Design review of a nanobody against a Lactobacillus PTS subunit IIB

Target, the PTS glucose/sucrose transporter subunit IIB from Lactobacillus, possibly a single domain of it: MNSNYQEVAKKILVAVGGAENIDEVFNCIARLRFYLKDSNKINYQELELIPEVSESKFEDGQLQILLGQDVEKYYQVLINLMKQTDANRGVKKMSKADEKKKTS

Starting nanobody, numbered sequentially along the chain: QVQLQESGGGSVQAGGSLTLSCAASGYTEGIEKMGWFRQAPGKENEGVAAIRTGDGTTTYADSVKGRFTISRDNAKDTVYLRMNSLKPEDTAIYYCASLTRTPSGRITENYWGQGTQVTVSS

Predicted complex (target, then binder):
Amino acid sequence: MNSNYQEVAKKILVAVGGAENIDEVFNCIARLRFYLKDSNKINYQELELIPEVSESKFEDGQLQILLGQDVEKYYQVLINLMKQTDANRGVKKMSKADEKKKTS
Amino acid sequence: QVQLQESGGGSVQAGGSLTLSCAASGYTEGIEKMGWFRQAPGKENEGVAAIRTGDGTTTYADSVKGRFTISRDNAKDTVYLRMNSLKPEDTAIYYCASLTRTPSGRITENYWGQGTQVTVSS
């Protein structure tokens, strides 16, 4: 029905194997670019069924998803979803010092 | 600009068949992908099937493989979704969407139809 950045970013996140499968994500020009822990978890079928995805390809260990001029908006939403996922699992990816303060 | 108009929705009994049509008009030469998407009440939009205009490659959601077939009539700029062996869980509003490259060729844009209701009674 609509071009919902939240909905599209959620579908992309699932299609790449979830937040736990992402080592690094960034955007360049019109593409989201992913370095993933396990590239076998990429669901290209699900990516193709996202109407906003113009192209998906894997080159030199990097998954690239072409989204066009709104890529920064998709990136921002994706990052927020990844932060929410980390919080729900109790993972503090952005605060390495906090993880090292734990007694054990 | 691309305009998309769906038709062919309706009510059927489980096990029945329907064929949806999506007629594209306007700047249709820029269309690179067309697809069908559905939204059931209280659920998120789900991609159902897609077809690429260049090489005709089709893609289907696992939930509809073997039951649904997407096809395209290039002469009429029309995409079809033939739905067989329909189940109550296929009940949804079905939307047609296109991925269309602008005349400059630099970017793509998405266009959506208004939706057509499919209701499958058990």
């Amino acid at each position: 029905m609509n071009s919902n950045y939240q909905e599209v970013a959620k579908k992309i996140l699932v299609a790449v194997g979830g937040a736990e499968n992402i080592d690094e994500v960034f955007n360049c020009i019109a593409r989201l670019r992913f370095y993933l822990k396990d590239s076998n978890k990429i669901n290209y079928q699900e990516l193709e069924l996202i109407p906003e995805v113009s192209e998906s390809k894997f080159e030199d260990g990097q998954l690239q998803i072409l989204l066009g001029q709104d890529v920064e908006k998709y990136y921002q939403v994706l990052i927020n979803l990844m932060k929410q996922t980390d919080a729900n699992r109790g993972v503090k990816k952005m605060s390495k010092a906090d993880e090292k303060k734990k007694t054990s | 600009q691309v305009q998309l108009q769906e038709s062919g929705g309706g009510s059927v009994q489980a096990g029945g068949s329907l064929t949806l049509s999506c007629a594209a008009s306007g700047y249709t030469e820029g269309i690179e992908k067309m697809g069908w998407f559905r939204q059931a009440p209280g659920k998120e939009n789900e991609g159902v099937a897609a077809i690429r205009t260049g090489d005709g490659t089709t893609t289907y959601a696992d939930s509809v493989k073997g039951r649904f077939t997407i096809s395209r009539d290039n002469a009429k700029d029309t995409v079809y979704l033939r739905m067989n062996s329909l189940k109550p869980e296929d009940t949804a509003i079905y939307y047609c969407a296109s991925l269309t490259r602008t005349p400059s060729g630099r970017i793509t844009e998405n266009y959506w139809g208004q939706g057509t209701q499919v209701t499958v009674s058990s």

All structures and outcomes described here are a model's predictions, and none was verified by measurement.

Mutant 1. Leu99→Tyr gave a binder predicted to be severely impaired relative to the starting design, which remained the reference. Leu99, in CDR3, had rested against the target's Ser54, whereas the tyrosine mutant could not be placed reliably on the target. The longer, rigid ring probably did not fit the space beside that strand.

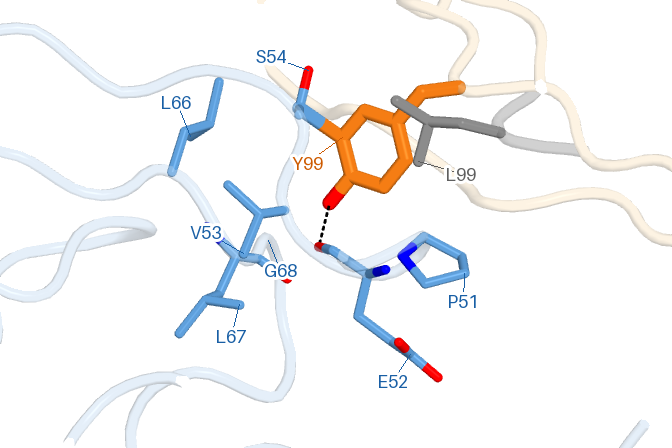
Leu99→Tyr with target residues Pro51 to Ser54 and Leu66 to Gly68, showing the old side chain in gray, the new one in orange and the target in blue. In every panel, a dashed line is a polar contact in that particular model; the description keeps to bonds found in a majority of the models.

Mutant 2. Once Leu99→Trp/Asn110→Lys was made, the modelled interaction was badly undermined, and the pair was dropped. Leu99 had met the target's Ser54, while Asn110, also in CDR3, had hydrogen-bonded to the backbone of its Pro51 and lain against its Glu52. No dependable complex emerged afterwards. Either the bulky indole or the loss of the short amide could have been responsible.

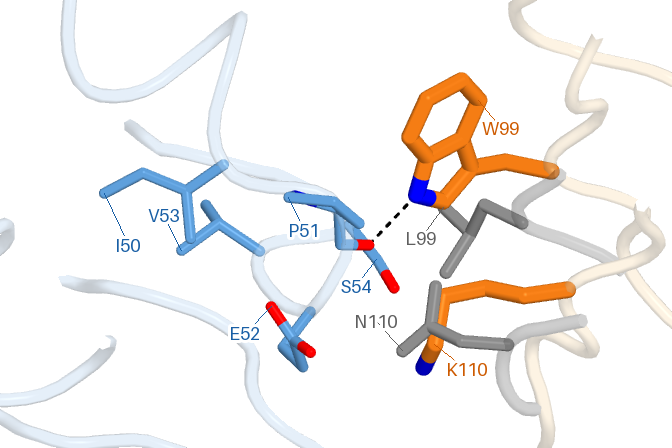
Leu99→Trp/Asn110→Lys with target residues Ile50 to Ser54.

Mutant 3. With Glu32→Lys, predicted binding fell sharply, and the reference was unchanged. Glu32, in CDR1, had only grazed the target's Ser54, yet reversing its charge left the binding mode uncertain. So light a contact did not explain so large a loss.

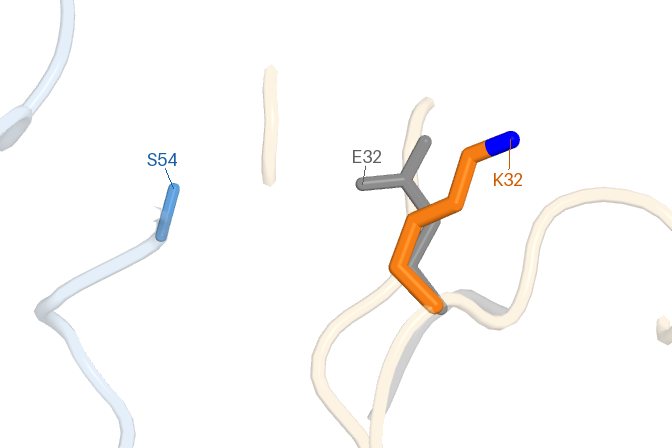
Glu32→Lys beside the target's Ser54.

Mutant 4. For Thr59→Arg, the verdict was a much poorer predicted binder, which was set aside. Thr59, in CDR2, had nestled against Gln45, Glu48 and Leu49 on a target helix. Arginine might in principle have paired with Glu48, but the model found no convincing arrangement. A compact side chain apparently suited this helix face better than a long, charged one.

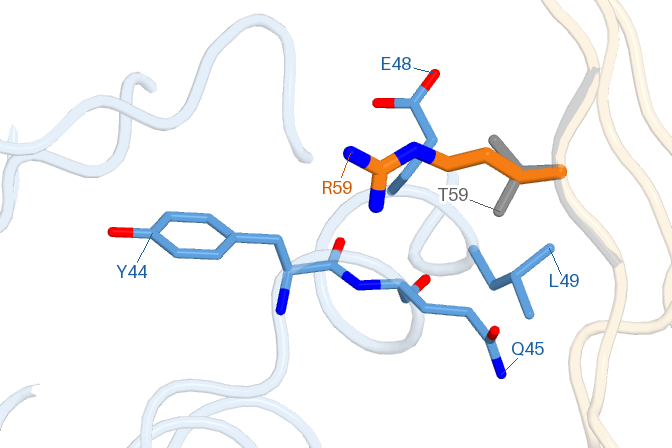
Arg106 is unchanged here and Thr59→Arg is overlaid on the earlier pose, with the target's Tyr44, Gln45, Glu48 and Leu49.

Mutant 5. Arg106→Glu strengthened the predicted interaction, and this mutant became the reference. Neither the arginine nor the glutamate at this CDR3 position touched the target consistently, so direct contacts did not account for the gain. An effect on the loop's shape or overall charge was possible.

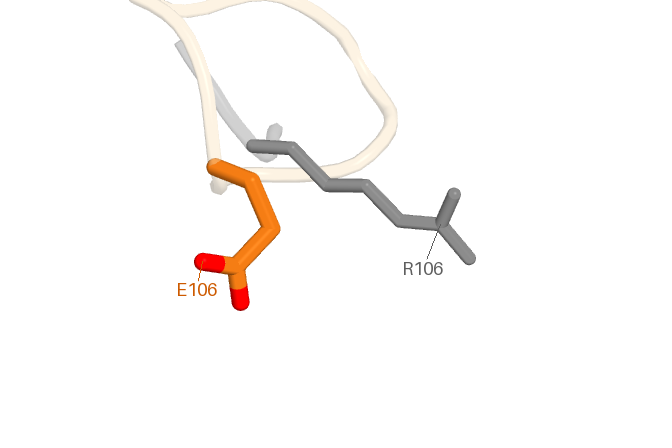
Arg106→Glu, with no target residue near enough to be drawn.

Mutant 6. When Gly105→Arg was added, predicted binding rose greatly, making this the new reference. The CDR3 glycine had made no lasting contact, and the arginine only brushed the target's Glu55 and Leu66. The larger changes lay elsewhere in the binder. Glu32 gained a hydrogen bond to the target's Ser54, and Arg101 formed a salt bridge with its Glu55, though also approaching its positively charged Arg31. Replacing the flexible glycine may have settled CDR3 into a shape that presented its other residues better.

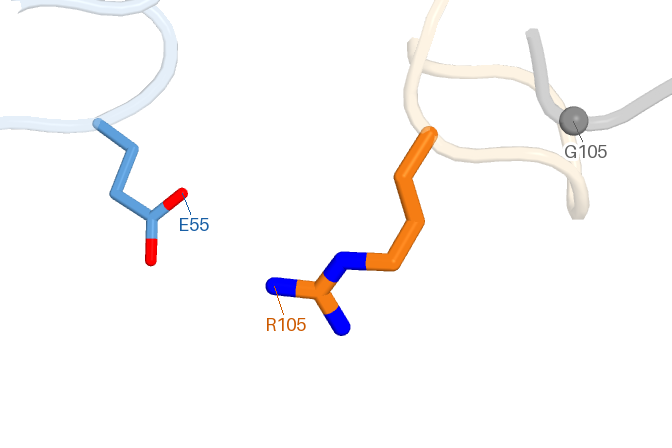
Gly105→Arg near the target's Glu55, with the old binder overlaid on the new pose.

Mutant 7. Asn110→Met yielded a binder predicted to be far weaker, and it was not kept. The asparagine had bonded to the backbone of the target's Pro51 and leaned on its Glu52. With methionine, the model no longer settled on a complex. Methionine cannot donate that hydrogen bond, and the result, together with the earlier pair containing lysine, suggested that this loop edge needed a short polar side chain.

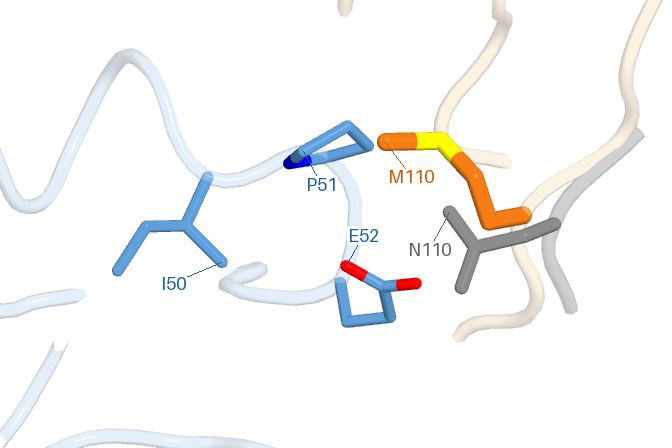
Asn110→Met overlaid on the earlier pose, with the target's Ile50, Pro51 and Glu52.

Mutant 8. After Arg52→Tyr/Glu106→Phe, the computed interaction was greatly weakened, and the reference stood. Arg52, in CDR2, had formed a salt bridge with the target's Glu48 and a hydrogen bond to its Ser54 backbone. Glu106 had by then come to lie against the target's Ala30. The mutant had no reliable placement. Losing the salt bridge was a plausible cause, but the effects of the two aromatic substitutions could not be separated.

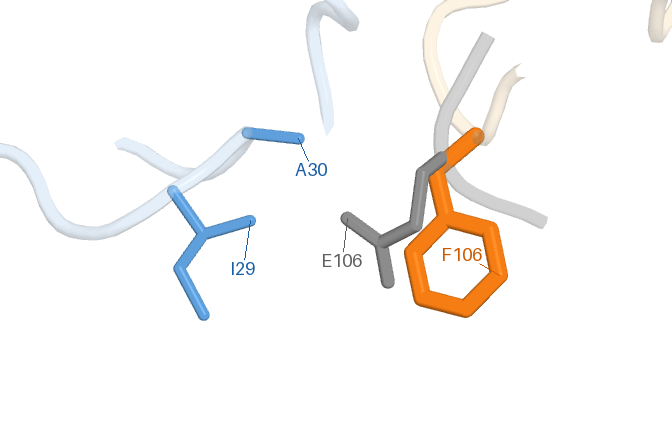
The Glu106→Phe substitution overlaid on the earlier pose, with the target's Ile29 and Ala30.

Mutant 9. With Leu99→Val/Glu109→Asp, predicted binding went down, and neither substitution was retained. Valine still met the target's Ser54, and Asp109 hydrogen-bonded to its Gln69, which the glutamate had only skimmed. However, the binder's Thr108 lost its backbone hydrogen bond to Gln69 while gaining contact with Ser54, and Arg101 came away from the target's Leu66. Shortening these side chains seemed to rearrange CDR3 at a cost that the new bond did not repay.

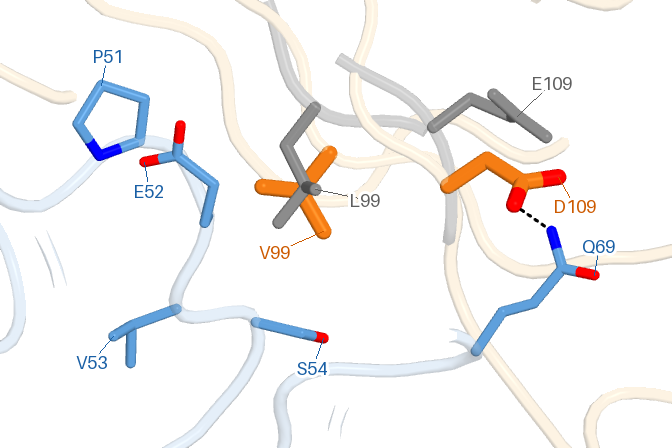
Leu99→Val/Glu109→Asp with target residues Pro51 to Ser54 and Gln69.

Mutant 10. The verdict on Leu99→Ile was an impaired predicted binder, so leucine stayed. Isoleucine spread over more of the target, reaching Glu52 and Val53 as well as Ser54, and the binder's Thr108 gained a hydrogen bond to Ser54. In exchange, Glu32 lost its bond to that serine, and Arg101 left both its salt-bridge partner Glu55 and the nearby Arg31. Branching next to the backbone, shared by isoleucine and valine, may have shifted the loop. Broader local contact did not make a better interface.

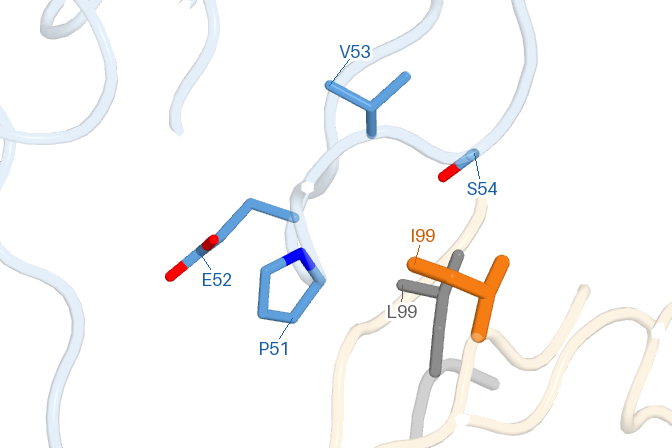
Leu99→Ile with the target's Pro51, Glu52, Val53 and Ser54.

Mutant 11. Lys33→Asn severely undermined the modelled interaction and was discarded. Lys33, in CDR1, had hydrogen-bonded to the backbone of the target's Glu48, Ile50 and Val53, where a helix gives way to a loop. The asparagine mutant lacked a credible docking position. A lysine's charged tip suits a cluster of backbone carbonyls, and the neutral asparagine was probably too short to take its place.

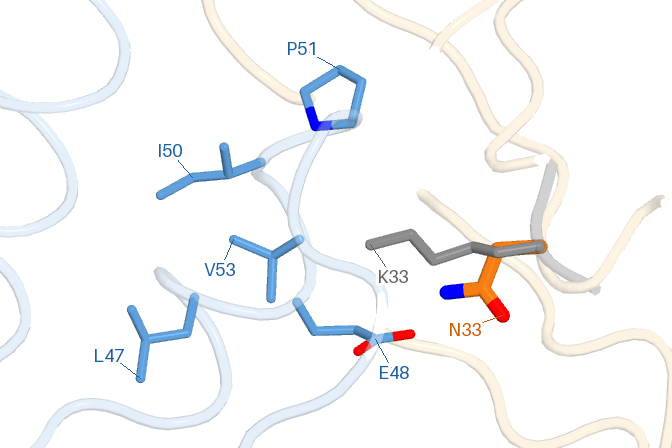
Lys33→Asn overlaid on the earlier pose, with the target's Leu47, Glu48, Ile50, Pro51 and Val53.

Mutant 12. On making Ala50→Val/Arg105→Asn, predicted binding went up, and both substitutions entered the reference. Ala50, in CDR2, had scarcely reached the target's Glu48 and Leu49, whereas valine sat snugly against them. Asn105 gave up the arginine's faint contact with the target's Glu55 and Leu66. Filling a small gap against the helix was a reasonable explanation, although neither substitution was tested alone. The result also indicated that position 105 did not require arginine.

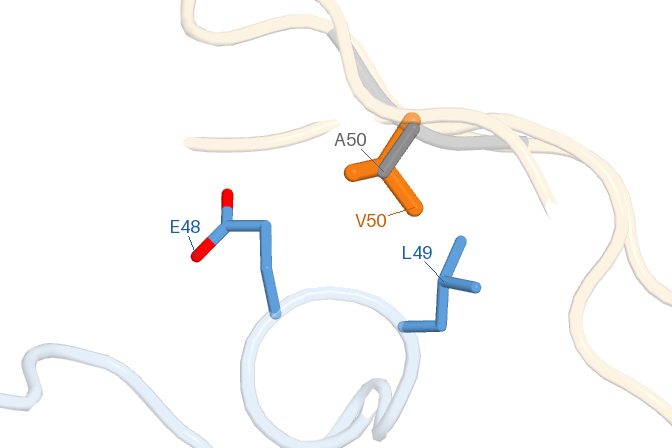
The Ala50→Val substitution with the target's Glu48 and Leu49.

Mutant 13. Arg52→Leu/Arg101→Ile produced a binder predicted to be heavily impaired, and the reference was kept. Arg52 had engaged the target's Glu48 and Ser54 backbone, while Arg101 had paired with its Glu55 and lain along its Leu66, near Arg31. The mutant could not be positioned with any certainty. Hydrocarbon side chains could supply neither salt bridge, which probably outweighed any relief of repulsion from Arg31.

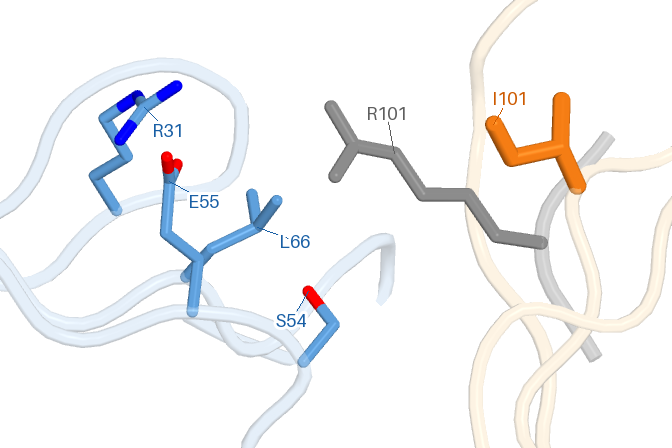
The Arg101→Ile substitution with the target's Arg31, Ser54, Glu55 and Leu66.

Mutant 14. Once Arg52→Glu was made, the predicted interaction weakened drastically, and the mutant was dropped. The binding mode became uncertain. Glutamate would put a negative charge by the target's Glu48, where arginine had formed a salt bridge, and could not donate a hydrogen bond to its Ser54 backbone. This single substitution tied a large loss directly to the binder's position 52.

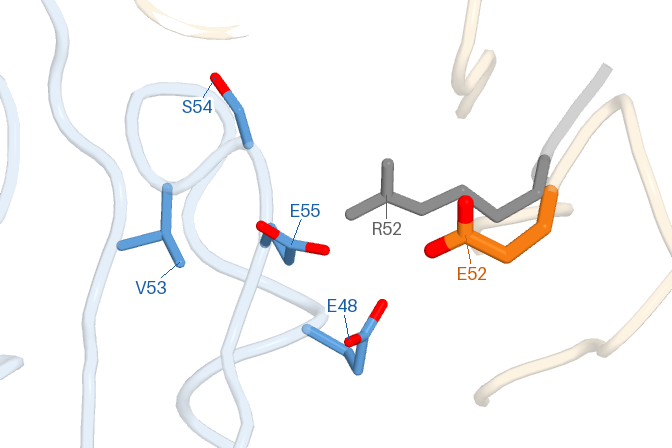
Arg52→Glu with the target's Glu48, Val53, Ser54 and Glu55.

Mutant 15. With Arg101→His, predicted binding declined, so arginine was retained. Histidine made no persistent contact, giving up the salt bridge to the target's Glu55 and the contact with its Leu66. The binder's Ile107 newly met the target's Gln69, but this did not compensate. The shorter, mostly neutral ring apparently lacked the reach and charge that made arginine worthwhile even beside the target's Arg31.

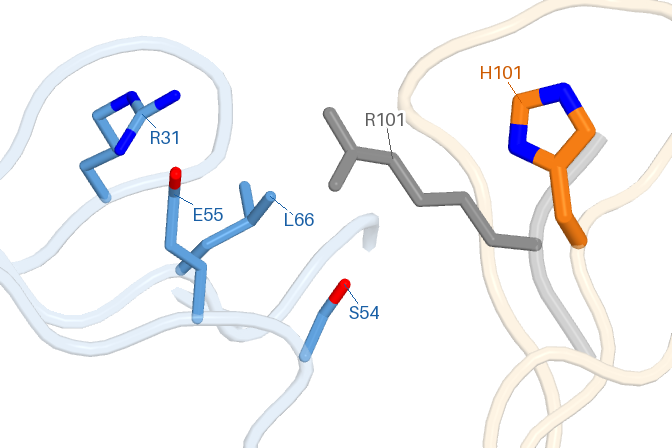
Arg101→His with the target's Arg31, Ser54, Glu55 and Leu66.

Mutant 16. For Arg52→Glu/Glu106→Gly, the verdict was a far poorer predicted binder, and the pair was not adopted. Arg52 had held the target's Glu48 and Ser54, and Glu106 now formed a salt bridge with its Arg31 while lying against its Ala30 and Leu66. No trustworthy complex resulted. Glycine could not replace those side-chain contacts, but Arg52→Glu had caused a large loss by itself, so the cost of glycine remained unknown.

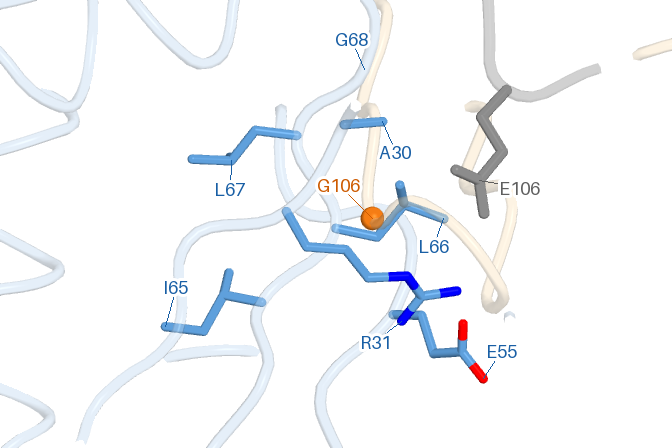
The Glu106→Gly substitution overlaid on the earlier pose, with the target's Ala30, Arg31, Glu55 and Ile65 to Gly68.

Mutant 17. After Arg52→Ala/Arg101→Lys, the modelled interaction was much weaker, and the reference stood. The placement on the target was again unreliable. Alanine could not reproduce the bonds from Arg52 to the target's Glu48 and Ser54, whereas lysine at least kept the charge that had paired Arg101 with its Glu55. Position 52 was the likelier cause, but lysine was never tested alone.

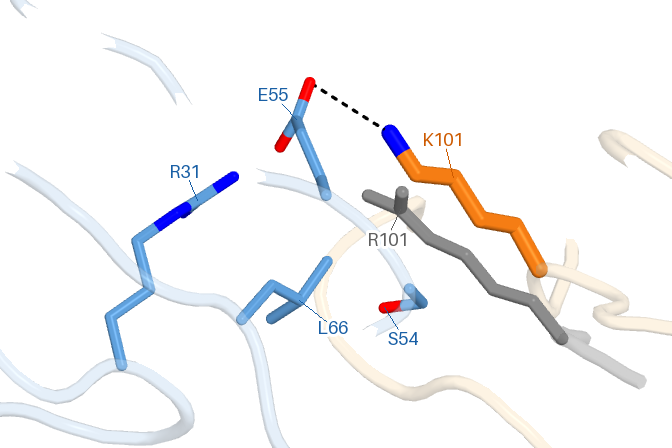
The Arg101→Lys substitution with the target's Arg31, Ser54, Glu55 and Leu66.

The best design overall was mutant 12, which carried Ala50→Val/Gly105→Asn/Arg106→Glu relative to the start. It was predicted to bind far better than the starting nanobody, with a confidently modelled interface.

Final sequence: QVQLQESGGGSVQAGGSLTLSCAASGYTEGIEKMGWFRQAPGKENEGVAVIRTGDGTTTYADSVKGRFTISRDNAKDTVYLRMNSLKPEDTAIYYCASLTRTPSNEITENYWGQGTQVTVSS

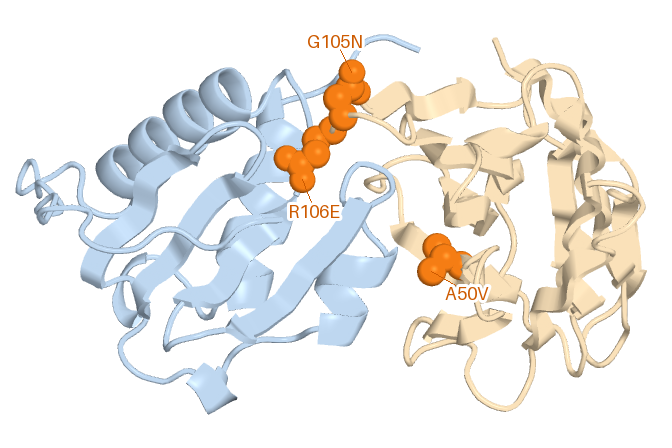
The whole final complex, with the target in pale blue, the binder in pale orange and the side chains that differ from the start as orange spheres.

The predictions favored a binder that gripped the target from Glu48 to Glu55 with well-placed polar groups. These were the long, positive Lys33 against the backbone of Glu48, Ile50 and Val53, Arg52 against Glu48 and the Ser54 backbone, and the short amide of Asn110 against the Pro51 backbone. The binder's Glu32 bonded to the target's Ser54, while its Arg101 and Glu106 supplied complementary charges for the target's Glu55 and Arg31. Framework residues Phe37 and Trp112 covered the target's Pro51, and Thr108 bonded to its Leu67 and Gln69, although none of these binder positions was varied.

The predictions also favored modest side chains at close-fitting sites: threonine at binder position 59 and probably valine at 50 against the target's helix, and leucine at 99 against its Ser54. Binder position 105 appeared to do better with a residue other than glycine, without needing a firm contact of its own. The changes to avoid, by these predictions, were aromatic or beta-branched residues at 99, arginine at 59, lysine at 32, methionine at 110, and the loss of a long, positive side chain at 33, 52 or 101.